Designing a minibinder against a DjlA N-terminal domain-containing protein

The target was the co-chaperone DjlA N-terminal domain-containing protein from Rhodobiaceae bacterium.

Target sequence: MTLLNPIDAFIYSMTLSAAIDGEISDKKMNHIYYLIESLPIFQSYENKNADTSINTCIELLRADNNPEDLIALIDKSLNRNSKRIAYTLSVEIMMVDQNFTNEKLRLLEIFENIFQIHSLETTAIKHSVKIKYSDLESEIGEI

Starting binder: MTKIEFVAEFLKIFKAYVEAHANGESTSKQLDQLQKLLEDNPDEEFEEFEVFFDLLKKFDFSNEDLKVFKNVMQKQLDELKAQ

Computed backbone of the complex, before any changes:
């Protein structure tokens, strides 16, 4: 049994969410790196080997794994509070382009079911992240 | 407090919160009531409502968002009663 350390589990959660619709856009990739550089949960991450973890996750997803197998690995690797963090990071990555596809919605349902996060929590998290990205996206889009 | 009783009481107070928010009135009474309900019921079973309450205090949710949360809580209550 090869569990992920929590940092790699968070990176896998973001990468899987970014890749589910196909190729990861530059905007989503840049946001993954921004979160790794800025969030307190990554401050102890020495070497910043994000590229290795991201590429490994992409290879596993494309090699024939369905998303459930990767999400189950993440689930086994994290305690309860860390699963909430992983879920929130996944929602943040999905909100970057504000284009919610059926594939994104299905992926979130898989996270919710495997992580056992209750519907009030998941609904509140999604709406909180939506607030974060609504007003700034409108103003920043003019740059 | 049973799960049904807790969810029913939380939803009752939250409905009043939504109404006050929609009317542009102070919601501080309802926040105090929700806080006390959570303090009196620290069981792990109610943790999702504690997490929700923390987010409710942190973010200025729209009236539309608050209605969605109300509907989610009502659905949970209905499902508990149907068991």
């Amino acid at each position: 049994m090869t569990l992920l350390n929590p940092i790699d589990a968070f990176i896998y959660s973001m990468t899987l969410s970014a890749a589910i619709d196909g190729e990861i856009s530059d905007k989503k990739m840049n946001h993954i790196y921004y979160l790794i550089e800025s969030l307190p949960i990554f401050q102890s991450y020495e070497n910043k080997n994000a590229d290795t973890s991201i590429n490994t996750c992409i290879e596993l997803l494309r090699a024939d794994n369905n998303p459930e197998d990767l999400i189950a690995l993440i689930d086994k690797s994290l305690n309860r509070n860390s699963k909430r963090i992983a879920y929130t990071l996944s929602v943040e990555i999905m909100m970057v382009d504000q284009n919610f596809t059926n594939e994104k919605l299905r992926l979130l349902e898989i996270f919710e079911n495997i992580f056992q996060i209750h519907s009030l929590e998941t609904t509140a998290i999604k709406h909180s992240v939506k607030i974060k990205y609504s007003d700034l996206e409108s103003e920043i889009g003019e740059i | 407090m049973t799960k049904i009783e807790f969810v029913a009481e939380f939803l009752k107070i939250f409905k009043a919160y939504v109404e006050a928010h929609a009317n542009g009135e102070s919601t501080s009474k309802q926040l105090d009531q929700l806080q006390k309900l959570l303090e009196d019921n620290p069981d792990e079973e109610f943790e999702e409502f504690e997490v929700f309450f923390d987010l409710l205090k942190k973010f200025d949710f729209s009236n539309e968002d608050l209605k969605v949360f109300k509907n989610v809580m009502q659905k949970q209550l209905d499902e508990l009663k149907a068991q």

All structures and binding effects here were computed, and it would take experiments to confirm them.

The first mutant carried Glu44→Asp in the binder's third helix. The starting design, the first incumbent, had no reliable placement on the target, so its residues had no identifiable partners. With Glu44→Asp, the binder was predicted to hold the target less firmly. The shorter side chain kept its charge, but the placement remained uncertain and offered no explanation.

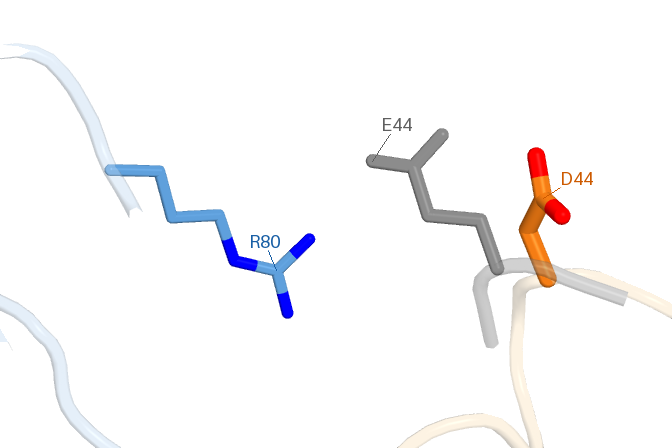
Glu44→Asp with target Arg80; in the close-ups, old side chains are gray, new ones orange and target residues blue. These views use one predicted model apiece and draw its polar contacts as dashes; some don't hold up in repeat predictions, and the text doesn't count them.

Val51→Lys/Asp65→Leu added a charge to helix 3 and removed one from helix 4, at positions with no established contacts. On evaluation, this binder was expected to bind more weakly than the incumbent. It also lacked a dependable binding mode, and the two effects could not be separated.

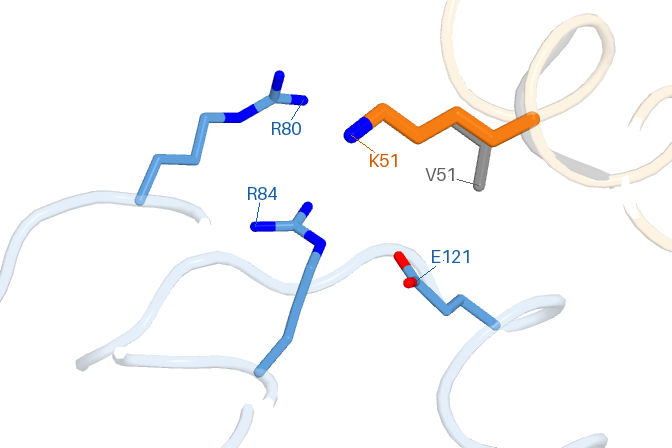
Val51→Lys with target Arg80, Arg84 and Glu121, the old binder superimposed on the new pose.

Val51→Leu/Phe61→Arg enlarged the same valine and put a positive charge in the loop between helices 3 and 4, again without known partners. Basically, the pair pushed predicted binding downward. Losing an aromatic ring may have cost hydrophobic surface, but no trustworthy complex supported that inference.

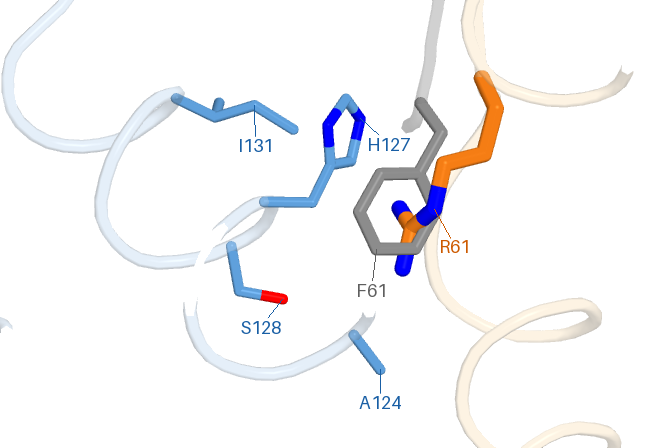
Phe61→Arg with target Ala124, His127, Ser128 and Ile131.

Val68→Leu lengthened a helix 4 side chain whose contacts were likewise unknown. With it, the modelled grip on the target loosened. Leucine generally suits helices better than valine, but the binder still found no definite position.

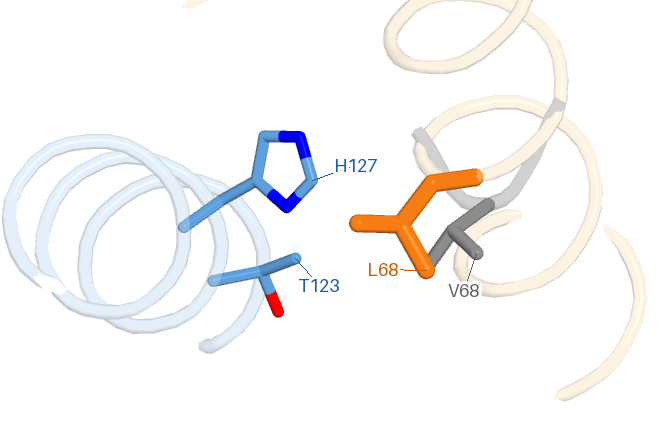
Val68→Leu with target Thr123 and His127.

Phe61→Gln/Asp65→His made the loop residue polar and replaced the helix 4 acid with a ring, neither original having assignable contacts. This mutant was computed to bind more weakly than the incumbent. Its docking stayed ambiguous, leaving the cause open.

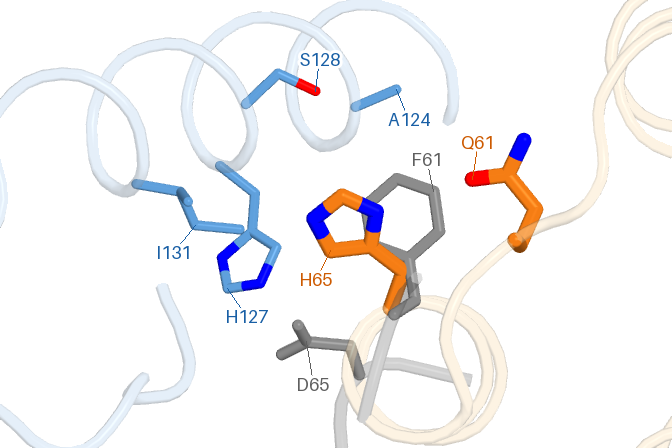
Phe61→Gln/Asp65→His with target Ala124, His127, Ser128 and Ile131.

Phe59→Leu/Val72→Gly trimmed two hydrophobic residues with no known partners, in the loop and helix 4. Together they pushed predicted binding down. No clear pose emerged, although glycine's tendency to destabilize helices may have contributed.

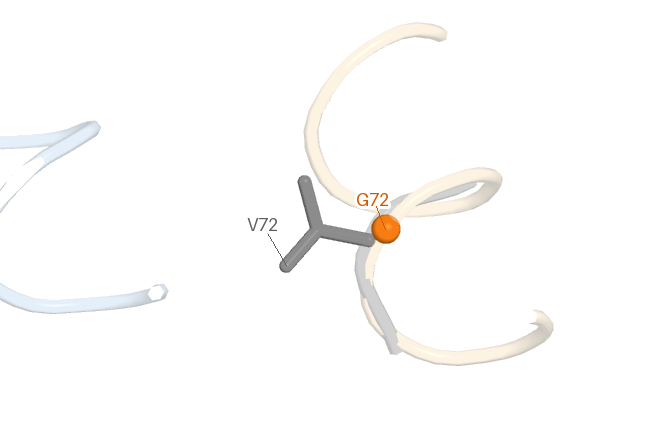
Val72→Gly, with the old binder superimposed on the new pose and no target residue near enough to draw.

Leu34→Met/Gln76→Asn made conservative replacements in helices 2 and 4, where contacts were also undefined. With these, the binder was predicted to hold the target more firmly, and it became the incumbent. A credible complex now appeared, in which binder Asn76 hydrogen-bonded to target Ser119, while Met34 had no consistent contact with the target. The shorter amide may have suited the serine, or methionine may have adjusted the binder's own packing; neither was tested alone.

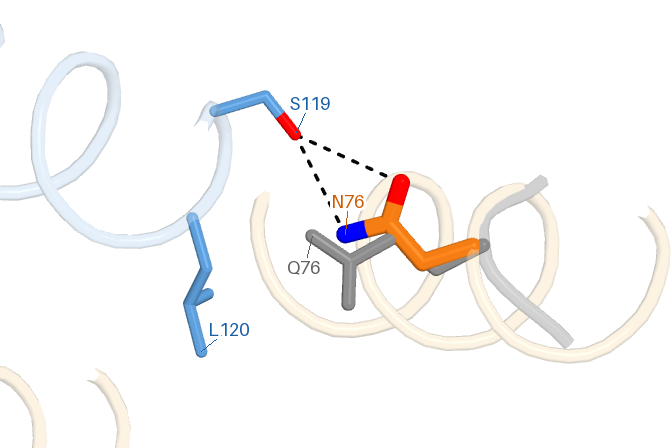
Gln76→Asn with target Ser119 and Leu120.

Glu48→Trp/Phe59→Leu came next. Binder Glu48, in helix 3, had rested against target His118, and Phe59 against target Ser128 and Ile131. This mutant was expected to bind far more weakly than the incumbent, and its placement became unreliable. Tryptophan may have been too bulky, or leucine too small to cover the ring's footprint.

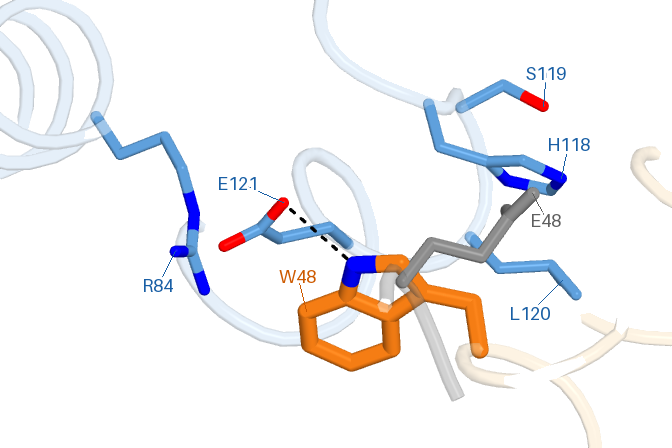
Glu48→Trp with target Arg84, His118, Leu120 and Glu121.

Glu48→Gln/Phe61→Leu altered the same His118 contact, along with a loop ring that had lain against target His127, Ser128 and Ile131. The pair drove predicted binding sharply downward. The model no longer settled on a complex. Leucine may have lacked the breadth to span those residues, though glutamine could equally have been responsible.

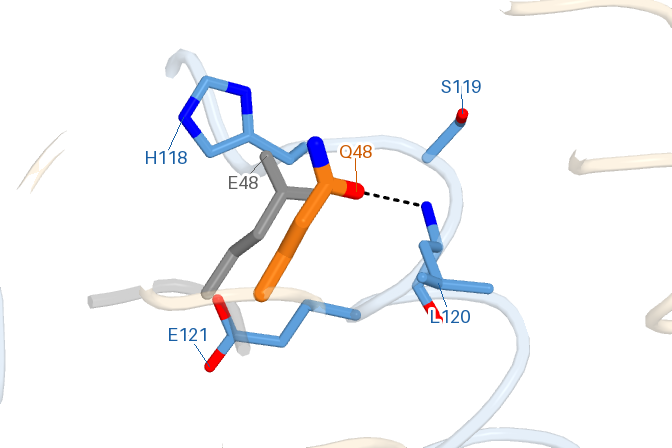
Glu48→Gln with target His118, Ser119, Leu120 and Glu121.

Glu48→Met then changed the neighbor of target His118 by itself. With methionine, the binder was modelled as holding the target much less firmly, with no convincing pose. Position 48 alone could therefore unsettle the interface, and a long, flexible, nonpolar chain apparently did not suit it.

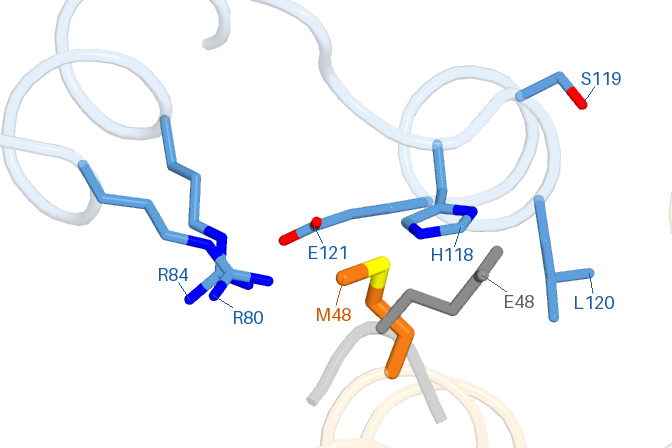
Glu48→Met with target Arg84, His118, Leu120 and Glu121.

Glu48→Asp shortened that same residue facing target His118 while preserving its charge. Binding was computed to be far weaker than the incumbent's, and the docking was again uncertain. Negative charge was evidently insufficient, suggesting that shape or backbone preference mattered here.

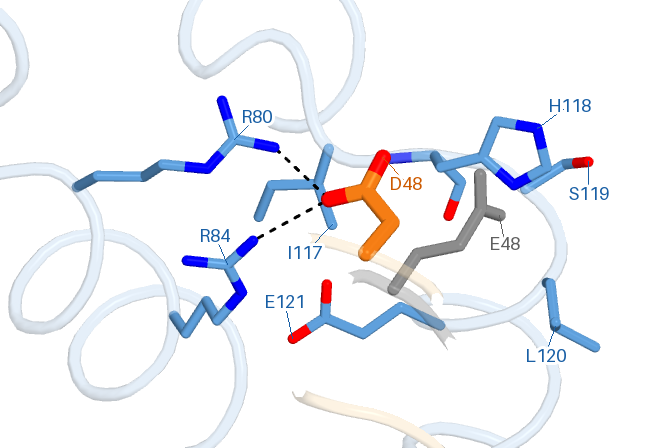
Glu48→Asp with target Arg84, His118, Leu120 and Glu121.

Phe52→Tyr/Phe61→Met changed two of the binder's rings. Phe52, in helix 3, had touched target Leu120 and Ala124, and Phe61 had covered target His127, Ser128 and Ile131. Basically, this pushed predicted binding far down. The defined interface disappeared. Burying a hydroxyl against nonpolar residues could have been costly, as could exchanging a flat ring for a flexible chain.

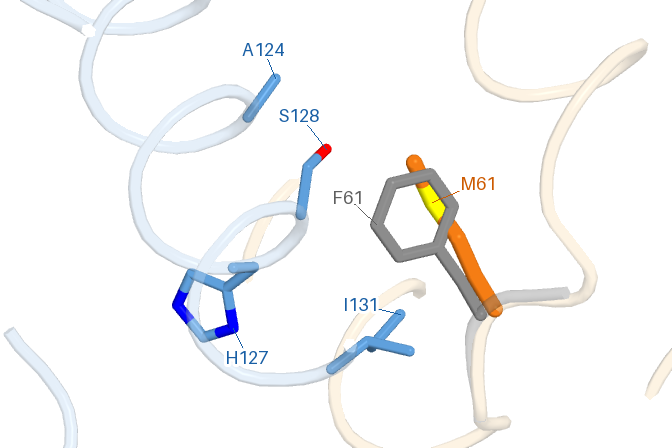
Phe61→Met with target Ala124, His127, Ser128 and Ile131, the mutant superimposed on the earlier design's pose.

Glu47→Gln neutralized a helix 3 residue that had formed salt bridges with target Arg80 and Arg84 and also leaned against Arg84. With it, the binder was predicted to hold the target less firmly. Gln47 made only a hydrogen bond to Arg80. Because the two side chains are nearly the same size, the loss probably reflected the missing charge: an amide can accept a hydrogen bond but cannot balance two arginines.

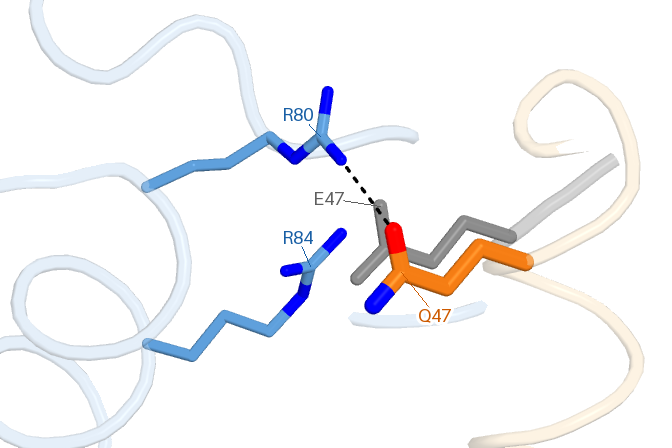
Glu47→Gln with target Arg80 and Arg84.

Glu48→Pro/Phe59→Tyr returned to the binder residues touching target His118 and target Ser128 and Ile131, respectively. This mutant was expected to bind far more strongly than the incumbent, and replaced it. Pro48 nestled against both His118 and Glu121 of the target, and Tyr59 kept the phenylalanine's partners. Elsewhere, binder Val72 gained contact with target Thr123, while binder Phe52 lost target Ala124 and the hydrogen bond from Asn76 to target Ser119 vanished, so that bond was apparently dispensable.

Proline's compact, rigid ring may have fitted where tryptophan, glutamine, methionine and aspartate had not, while also removing a negative charge near target Glu121. Tyrosine preserved aromatic packing and added a hydroxyl. The gain belonged to the pair, since neither replacement was tried separately.

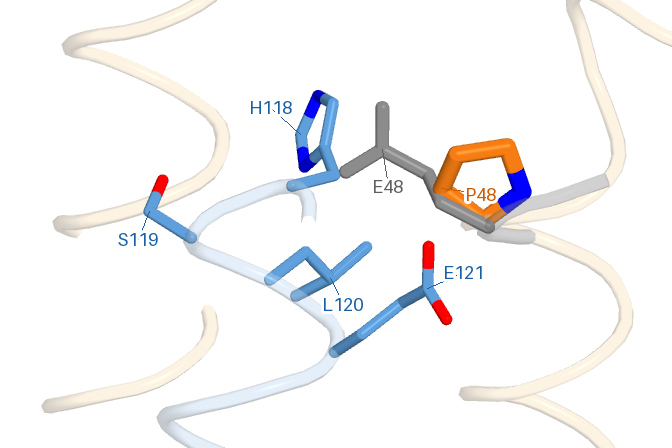
Glu48→Pro with target His118, Ser119, Leu120 and Glu121.

Phe52→Leu/Phe69→Tyr changed the binder ring touching target Leu120 and a helix 4 ring lying on target Thr123, Ala124 and His127. The combination sent predicted binding steeply downward. No secure placement survived. Leucine may have left a gap, or the tyrosine hydroxyl may have crowded a snug, largely nonpolar contact.

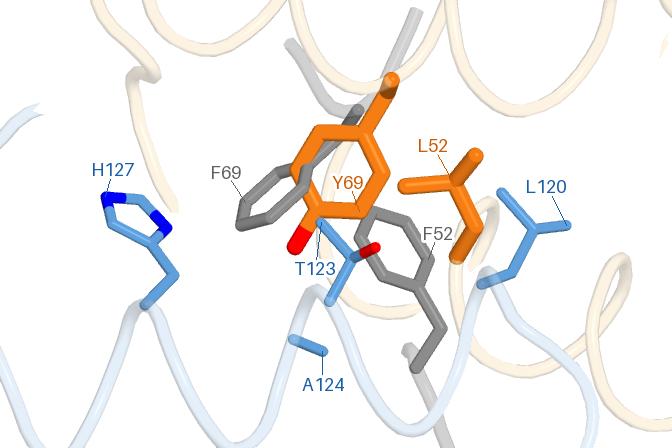
Phe52→Leu/Phe69→Tyr with target Leu120, Thr123, Ala124 and His127.

Asp60→Pro replaced a binder loop residue that had only grazed target Ile131. With proline, the binder was predicted to hold the target more firmly, and it became the incumbent. Pro60 sat against Ile131, and binder Phe52 regained target Ala124. A nonpolar ring probably suited isoleucine better than a carboxylate did, and may also have stiffened the loop between Tyr59 and Phe61.

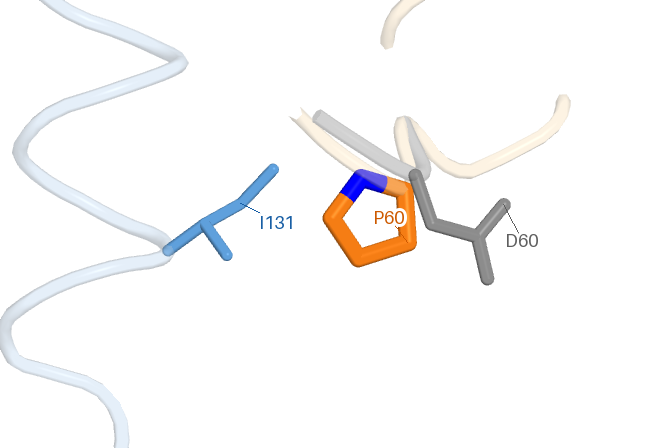
Asp60→Pro with target Ile131.

This last incumbent was the best design overall, with a confidently modelled interface and far stronger predicted binding than the start. It carried Leu34→Met/Glu48→Pro/Phe59→Tyr/Asp60→Pro/Gln76→Asn.

Final binder: MTKIEFVAEFLKIFKAYVEAHANGESTSKQLDQMQKLLEDNPDEEFEPFEVFFDLLKKYPFSNEDLKVFKNVMQKNLDELKAQ

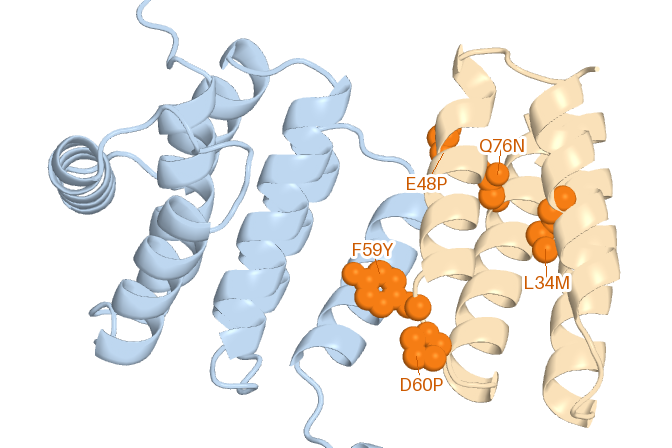
The final complex, with the target pale blue, the binder pale orange and side chains differing from the start as orange spheres.

For this target, the predictions favored a largely hydrophobic binder surface along the helix from Ser119 to Ile131, with a charged anchor beside it. That anchor was an acid at binder position 47, facing target Arg80 and Arg84. Next to it, proline at 48 met target His118 and Glu121. Binder Phe49, Phe52, Val72 and Met73 surrounded target Leu120, while Val51 touched target Arg84 and Glu121, and Leu55 covered target Ala124 and Ile125, though Phe49, Leu55 and Met73 were never varied. Binder Phe69, Val68 and the hydrogen-bonding Asp65 engaged target His127. In the loop, the favored arrangement was a proline at 60 between aromatic rings at 59 and 61, all against target Ile131.

The predictions disfavored neutralizing Glu47 and placing methionine or aspartate at 48. More tentatively, because they were only tested in pairs, they also disfavored tryptophan or glutamine at 48, non-aromatic residues at 52, 59 or 61, and tyrosine at 52 or 69.